Engineer: The target is a cadherin-like domain-containing protein from Priestia: NANGTFSYQPNLNFNGSDQFTVLVSDGQGGTAVSTVTINVIPVNDPPITSNVSFIIAEDSTLINQIVAVDPDGNPLTFSLQTAPGNGVAVVNADGTFSYQPNLNFNGTDQFTVLVSDGQGGTAVSTVTVTITPVNDAPTVPNYTFSTQEDSPVVGAIVGTDVDGNPLSYQLQNRPTNGIAVVNANGTFSYQPNLNFNGTDQFTVLVSDGQGGTAISTVTIN

The starting design is a 63-residue minibinder: DDEIESILEIIEQEEGKYYVRLRIYENGKLVYSLESPRNLTLSHAIAFAEVAAEKKGIDFEPV

The two are predicted to dock like this:
Amino acid sequence: NANGTFSYQPNLNFNGSDQFTVLVSDGQGGTAVSTVTINVIPVNDPPITSNVSFIIAEDSTLINQIVAVDPDGNPLTFSLQTAPGNGVAVVNADGTFSYQPNLNFNGTDQFTVLVSDGQGGTAVSTVTVTITPVNDAPTVPNYTFSTQEDSPVVGAIVGTDVDGNPLSYQLQNRPTNGIAVVNANGTFSYQPNLNFNGTDQFTVLVSDGQGGTAISTVTIN
Amino acid sequence: DDEIESILEIIEQEEGKYYVRLRIYENGKLVYSLESPRNLTLSHAIAFAEVAAEKKGIDFEPV
């Protein structure tokens, strides 16, 4: 405007300072020199992070880290923003974290992590965790029964499964000196061979229908 | 002796717009999935893919 008008346009990605002089004239023969300093302030780009998904087994602890990059090269810090609804998450400033689902929870849980570049730029990583059920093999005790010569034995094999799966039962190894019948519900009968008066043994396979099995050894005296 | 397979990709959505996807499998089962924001420049996609590869111990060579 008056006698000192100027324009300056930085190059793309130029950062730093620049100087030039301006000759100012009052129109009356007077002149002066003024130094103009231009500081180009870099534009801060926010960090780039990602949404991540994990698949873990029930009752497992997840330990991992958030992936993020700052286009300007600023160091990044991380913090838990929104806590999970069905577990506990701990987020460390370096981006490492742990997640523990609530006991016996399976399904999907979610928490968010705030990533900060220390310059006002932020980004959010959404962590989704899918917790799958774990099939535990059934447990079943071994049994010992006593009977008299020529007398049958009737009883039941009872297994347990912490997953609550229904159990089925079947004869695995048959007895040597008698006949055993095992029903799918775990009830059984044993008939010794005529005049047998020793120890006999058979095994029962217990299955949870999901690939888990256990064996009960039944001893008859 | 787990077998680990990692697939890291820079995906072009349209000319000049990219995103990064990483999938990690253990014994054929997907255990980790990562997707960067959409609409990255190629340079930002490459930078993100390199950090993801470093953090997961993956050899990465841009296409």
């Amino acid at each position: 405007n008056a006698n000192g008008t100027f324009s300056y346009q930085p190059n793309l990605n130029f950062n730093g300072s620049d100087q030039f002089t301006v000759l100012v004239s009052d129109g009356q023969g007077g002149t002066a020199v003024s130094t103009v300093t231009i500081n180009v302030i870099p534009v801060n780009d926010p960090p780039i992070t990602s949404n991540v998904s994990f698949i873990i087994a029930e009752d497992s602890t997840l330990i991992n880290q958030i992936v993020a990059v700052d286009p300007d090269g600023n160091p990044l810090t991380f913090s838990l923003q929104t806590a999970p609804g069905n577990g506990v998450a701990v987020v460390n400033a370096d981006g490492t974290f742990s997640y523990q689902p609530n006991l016996n929870f399976n399904g999907t849980d979610q928490f968010t992590v705030l990533v900060s570049d220390g310059q006002g730029g932020t980004a959010v990583s959404t962590v989704t965790v899918t917790i799958t059920p774990v099939n535990d093999a059934p447990t079943v005790p071994n049994y010992t029964f006593s009977t008299q010569e020529d007398s049958p034995v009737v009883g039941a094999i009872v297994g347990t499964d912490v997953d609550g799966n229904p159990l089925s039962y079947q004869l695995q190894n048959r007895p040597t000196n008698g006949i055993a019948v095992v029903n799918a519900n775990g009830t059984f009968s044993y008939q010794p061979n005529l005049n047998f008066n020793g120890t006999d043994q058979f095994t029962v396979l217990v299955s949870d229908g999901q690939g888990g099995t256990a064996i009960s050894t039944v001893t008859i005296n | 002796d787990d077998e680990i397979e990692s697939i890291l990709e820079i995906i072009e959505q349209e000319e000049g717009k990219y995103y990064v996807r990483l999938r990690i499998y253990e014994n054929g089962k997907l255990v980790y999935s990562l997707e960067s924001p959409r609409n990255l420049t190629l340079s930002h996609a490459i930078a993100f893919a390199e950090v993801a590869a470093e953090k997961k111990g993956i050899d990465f060579e841009p296409v």

How does it sit on the target?

Analyst: Structures and effects alike are computed, not measured, with each effect drawn from comparing predicted interfaces. The binder's third strand pairs with a target strand, its V31, S33 and E35 forming backbone hydrogen bonds to I55, S53 and N51. Between them, binder Y32 and L34 cover a largely hydrophobic patch that includes target V52, F54 and V67. Binder loop residues P37 and L40 meet target I48. From the first helix, H44, F48 and V51 lie across the target's loops, while K55 and K56 reach its Q65 and N64.

Engineer: What does the binder edit L34K do?

Analyst: It is predicted to impair binding severely. Leucine sits against target S50, V52 and V67, and with lysine the binder has no reliable placement. Burying a charge between two valines is probably too costly.

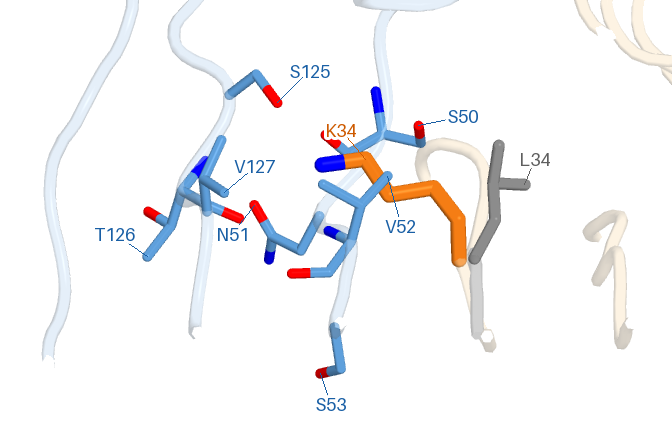
L34K is laid onto the earlier pose near target S50 and V52, with the old side chain gray, the new one orange and target residues blue. The close-ups each come from a single predicted structure, whose polar contacts are dashed; some don't hold up in repeat predictions, and the text doesn't count them.

Engineer: And L40Y, in the loop?

Analyst: That is expected to hurt. Leucine rests on target I48, whereas the tyrosine variant's pose is uncertain. Either the ring or its hydroxyl may fit poorly.

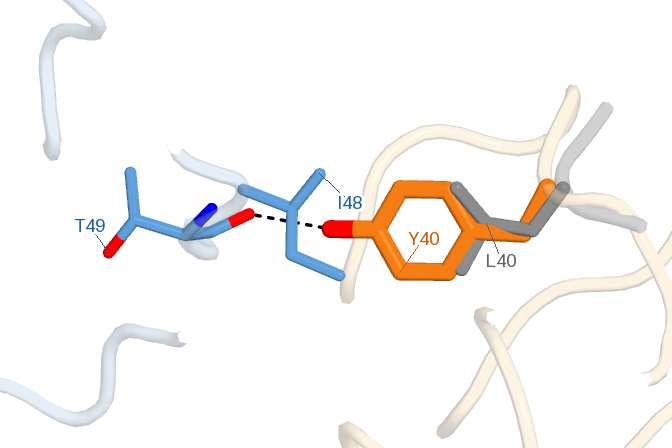
L40Y is shown with target I48 and T49.

Engineer: What about L40F?

Analyst: It too is predicted to impair binding. Replacing the leucine on target I48 again leaves the pose in doubt. Phenylalanine has no hydroxyl, which suggests the bulky, flat ring is itself a problem.

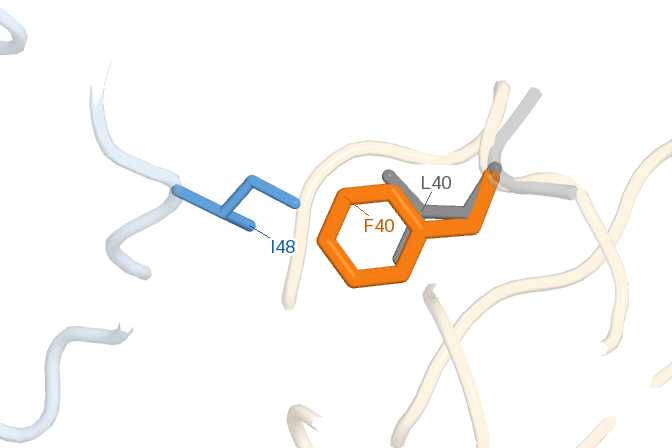
L40F is laid onto the earlier pose beside target I48.

Engineer: How does K55Y fare, in the helix?

Analyst: Predicted binding is about the same. Tyrosine still leans on target Q65 but lacks the backbone hydrogen bond seen with lysine, while binder A52 gains contact with target V67. The loss and gain may cancel, and the edit is not kept.

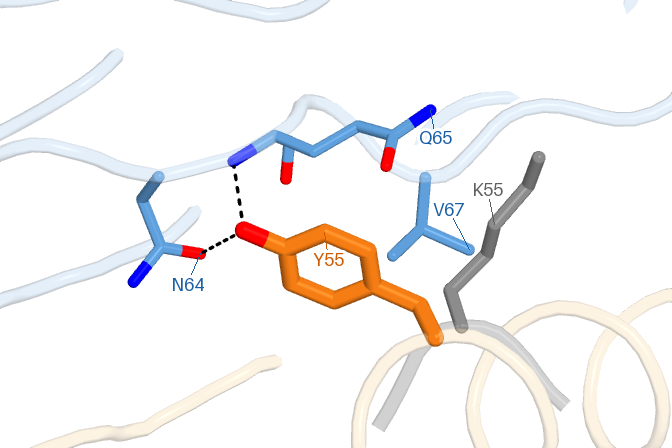
K55Y appears with target N64, Q65 and V67.

Engineer: Back in the loop, what does L40T do?

Analyst: It is expected to hurt. The shorter, more polar threonine loses leucine's hold on target I48 and finds no lasting replacement. Taken with the aromatic variants, this suggests a need for a medium-sized aliphatic side chain.

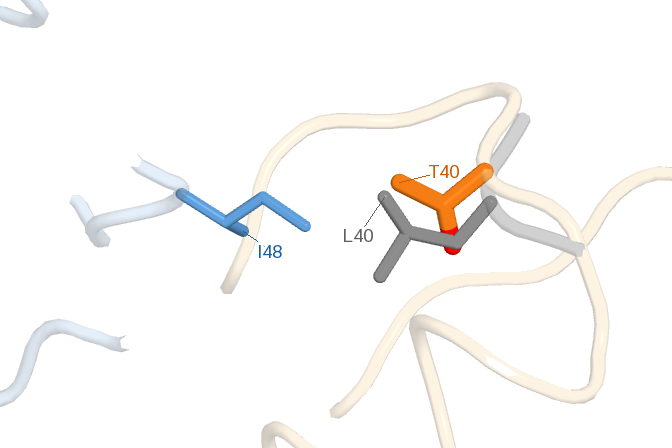
L40T is shown beside target I48.

Engineer: And A47M, in the helix?

Analyst: This is predicted to improve binding. Alanine makes no consistent contact, but methionine reaches target P71, plausibly adding hydrophobic packing against the proline ring. This variant becomes the working design.

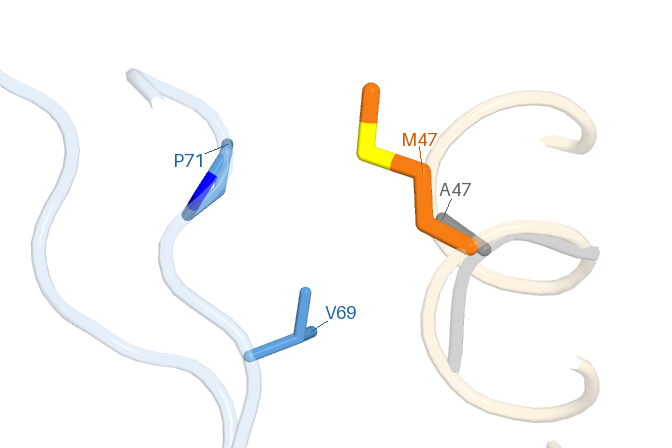
A47M appears with target V69 and P71.

Engineer: What happens with Y32M+K56Q?

Analyst: The pair is expected to help, and both edits join the working design. Methionine covers target V52 and F54 as tyrosine does, and glutamine preserves the hydrogen bond to target N64. Binder A52 gains a contact with target V67 as K55 loses one. A flexible, nonpolar methionine may suit its patch better, but neither edit can be credited alone.

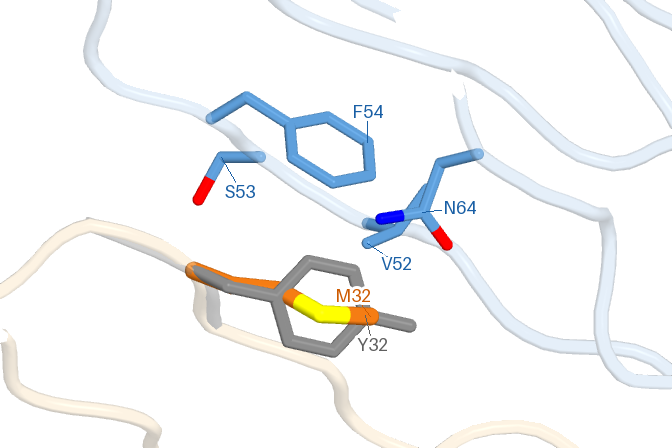
Y32M is shown near target V52 and F54, with the old binder laid onto the new pose.

Engineer: How about V31I, on the pairing strand?

Analyst: It is predicted to leave binding much as it is, so valine stays. The pose shifts, but the hydrogen bond to target I55 persists. That bond joins two backbones, so either side chain can support it.

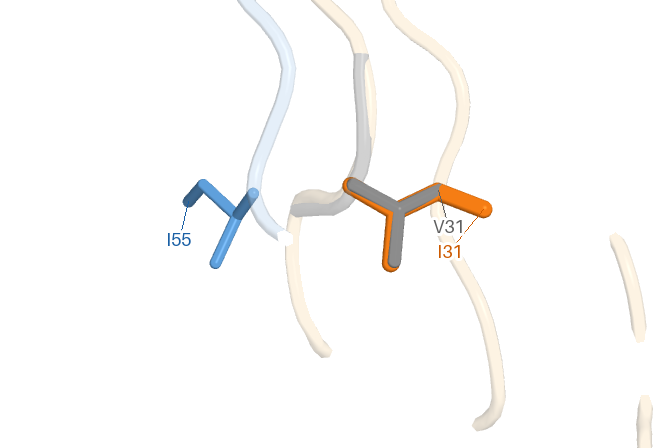
V31I is shown by target I55, with the old binder laid onto the new pose.

Engineer: And next door, L30M?

Analyst: No real change is expected. Leucine and methionine both only graze target I55, so there is probably little to gain or lose. Leucine remains.

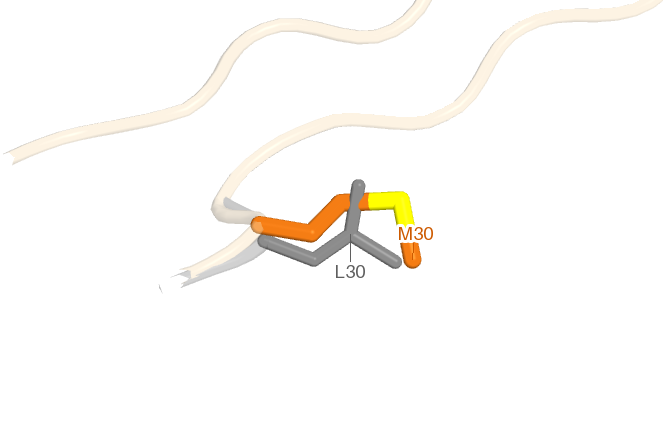
L30M is shown with no target residue close enough to draw.

Engineer: What does E61I do?

Analyst: Modelled binding stays about level, and the edit is dropped. Neither glutamate nor isoleucine engages the target steadily from this loop, so the added hydrophobic surface has no apparent partner.

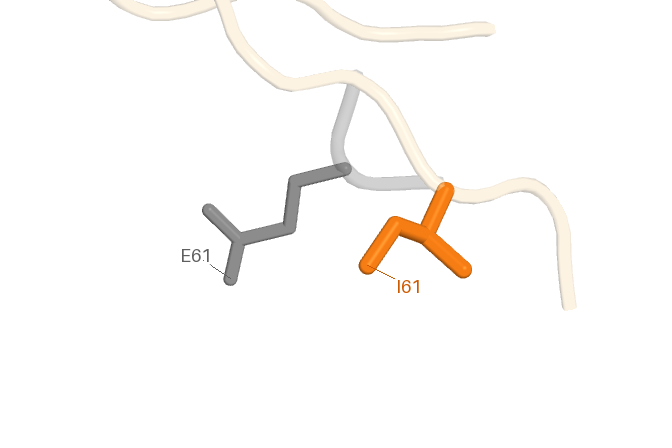
E61I is shown with the old binder laid onto the new pose and no target residue in range.

Engineer: What about L34Y+E35Q?

Analyst: Together they are predicted to impair binding greatly. The working design has L34 against target S50, V52 and V67, and E35 paired with target N51, but the variant has no dependable pose. Glutamine could make the same backbone bond, so I suspect the larger, more polar tyrosine, though the edits are not separated.

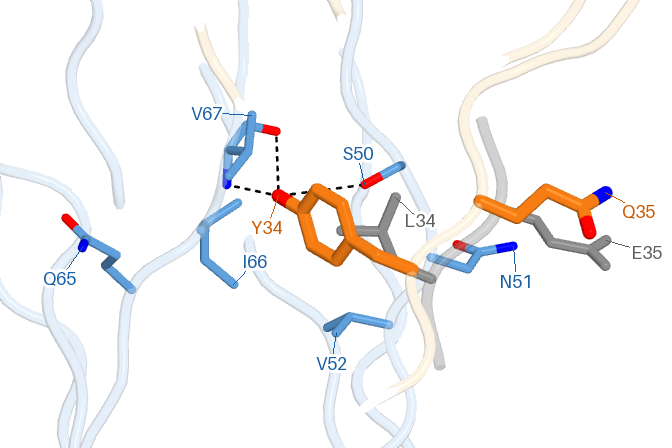
L34Y+E35Q appears with target S50, N51, V52 and V67.

Engineer: And L30Y+M32H?

Analyst: That is expected to hurt badly. Before the edits, L30 brushes target I55 and M32 covers target V52 and F54; afterwards the binder cannot be placed with confidence. Polar histidine may suit that greasy patch poorly, although the tyrosine could contribute.

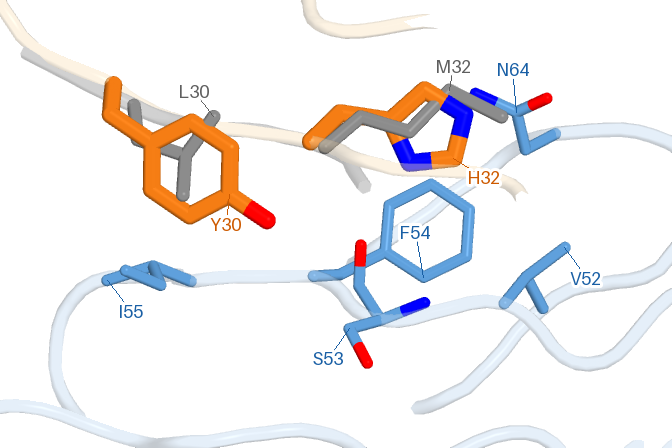
L30Y+M32H is shown with target V52, F54 and I55.

Engineer: How does M32Y+S33E compare?

Analyst: It is predicted to impair binding. The restored tyrosine still meets target V52 and F54, and glutamate keeps the backbone bond to target S53. However, binder L34 loses target V52 while K55 picks up target V67. The strand may sit less snugly, through either edit or both.

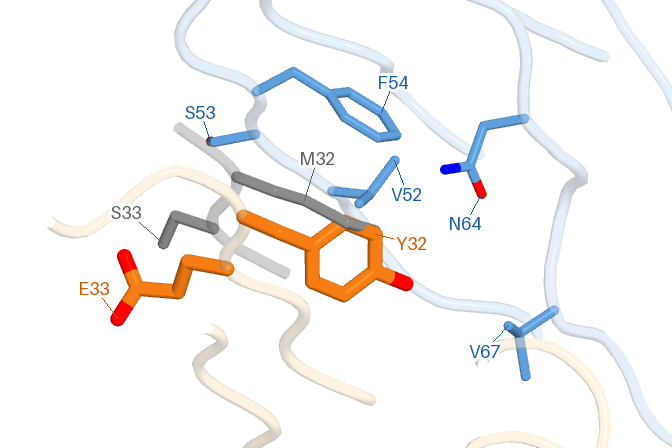
M32Y+S33E appears with target V52, S53 and F54.

Engineer: What of S36Q+F60Q, both in loops?

Analyst: They are expected to hurt a great deal. Serine only skims target T49 and S50, whereas Q36 lies against S50 and N51 with a backbone hydrogen bond to S50, and binder P37 gains target T49. Yet E35 loses its pairing with target N51, and L34 loses target V52, which may outweigh the gains. Position 60 has no stable target contact either way, though removing phenylalanine might weaken the binder's fold.

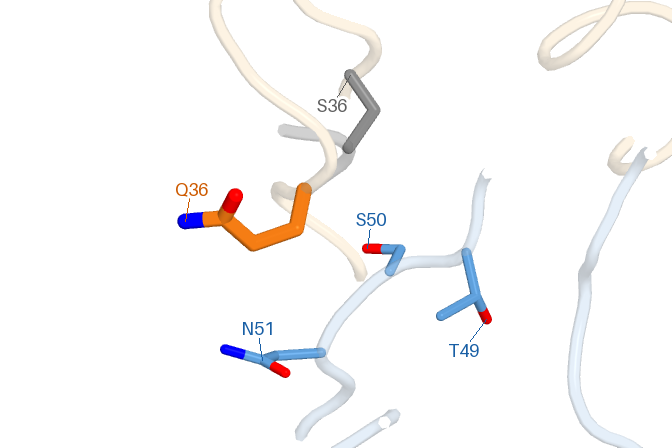
S36Q is shown with target T49, S50 and N51.

Engineer: And S43F+M47F, in the helix?

Analyst: This variant is predicted to impair binding. Serine's faint touch on target I38 gives way to a phenylalanine with no steady partner. M47 spans target V69 and P71 in the working design, but F47 holds only V69. Losing the proline may matter, though S43F could share the blame.

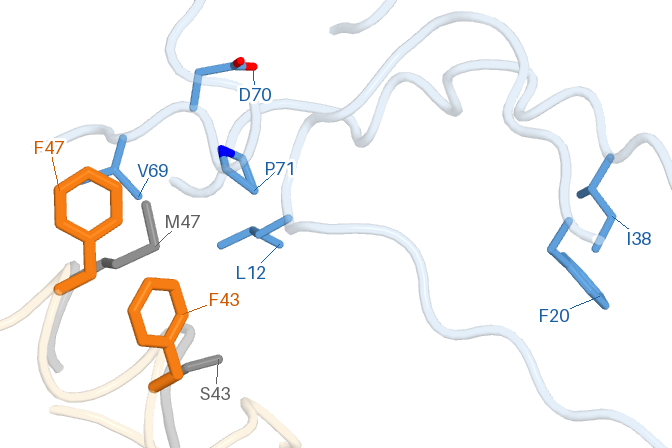
S43F+M47F appears with target I38, V69 and P71.

Engineer: What does K55V do?

Analyst: It is expected to help, and it enters the working design. Valine gives up the backbone hydrogen bond to target Q65 but nestles against both Q65 and V67, and binder V51 now reaches V67 too. A compact hydrophobic side chain seems to close the packing there in a way that lysine and tyrosine do not.

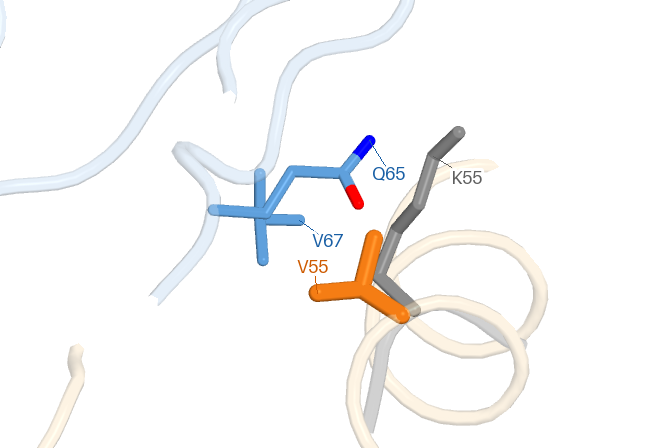
K55V is shown with target Q65 and V67.

Engineer: How about A52V?

Analyst: Predicted binding hardly moves, so alanine stays. Both residues touch target V67, but with valine, binder L34 loses target V52 and V67. The extra bulk may simply trade one patch of packing for another.

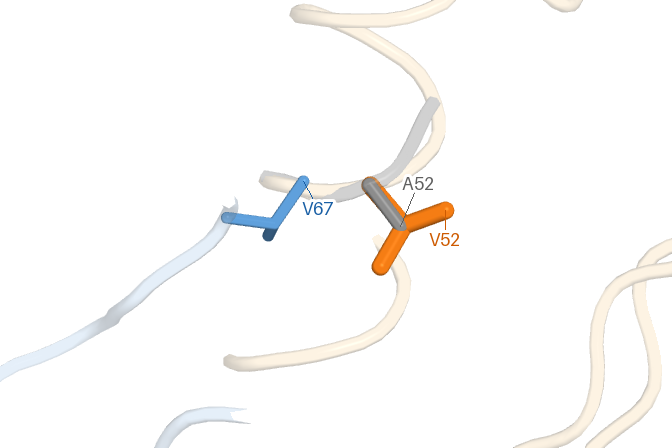
A52V appears beside target V67.

Engineer: And V31I, on this working design?

Analyst: Again it is expected to make little difference, and it is not kept. The backbone bond to target I55 holds, and the extra carbon finds no new contact.

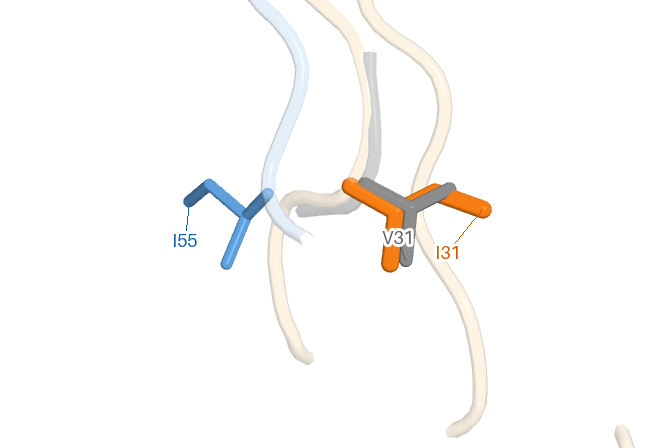
V31I is shown beside target I55.

Engineer: Which design comes out best overall?

Analyst: The one carrying Y32M+A47M+K55V+K56Q, which is predicted to bind far better than the start and has a confidently modelled interface: DDEIESILEIIEQEEGKYYVRLRIYENGKLVMSLESPRNLTLSHAIMFAEVAAEVQGIDFEPV

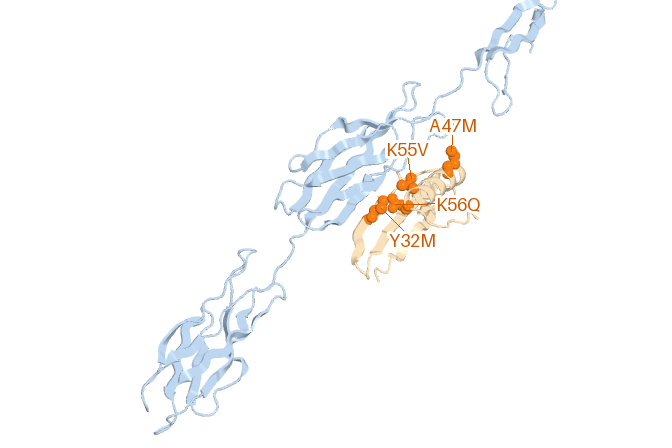
The whole final complex shows the target in pale blue and the binder in pale orange, with side chains that differ from the start as orange spheres.

Engineer: So what does this target want from a binder?

Analyst: The predictions favor a strand whose backbone pairs with target N51, S53 and I55, here through binder positions 35, 33 and 31. Between those, they favor nonpolar side chains, with methionine at 32 over target V52 and F54, and leucine at 34 against V52 and V67. At 40, leucine suits target I48 better than an aromatic ring or threonine.

On the helix, they favor methionine's reach from 47 to target P71 and a compact valine at 55 beside target V67. Glutamine at 56 maintains the hydrogen bond to target N64. Binder P37, H44, F48 and V51 also carry the interface, though no variant tests them.

They argue against a charge at 34 and, less certainly because the edits come in pairs, against polar rings at 32 and 34 or loop changes that disturb the strand pairing. Conservative swaps at 30, 31 and 52, or a hydrophobic residue at 61, offer no predicted gain.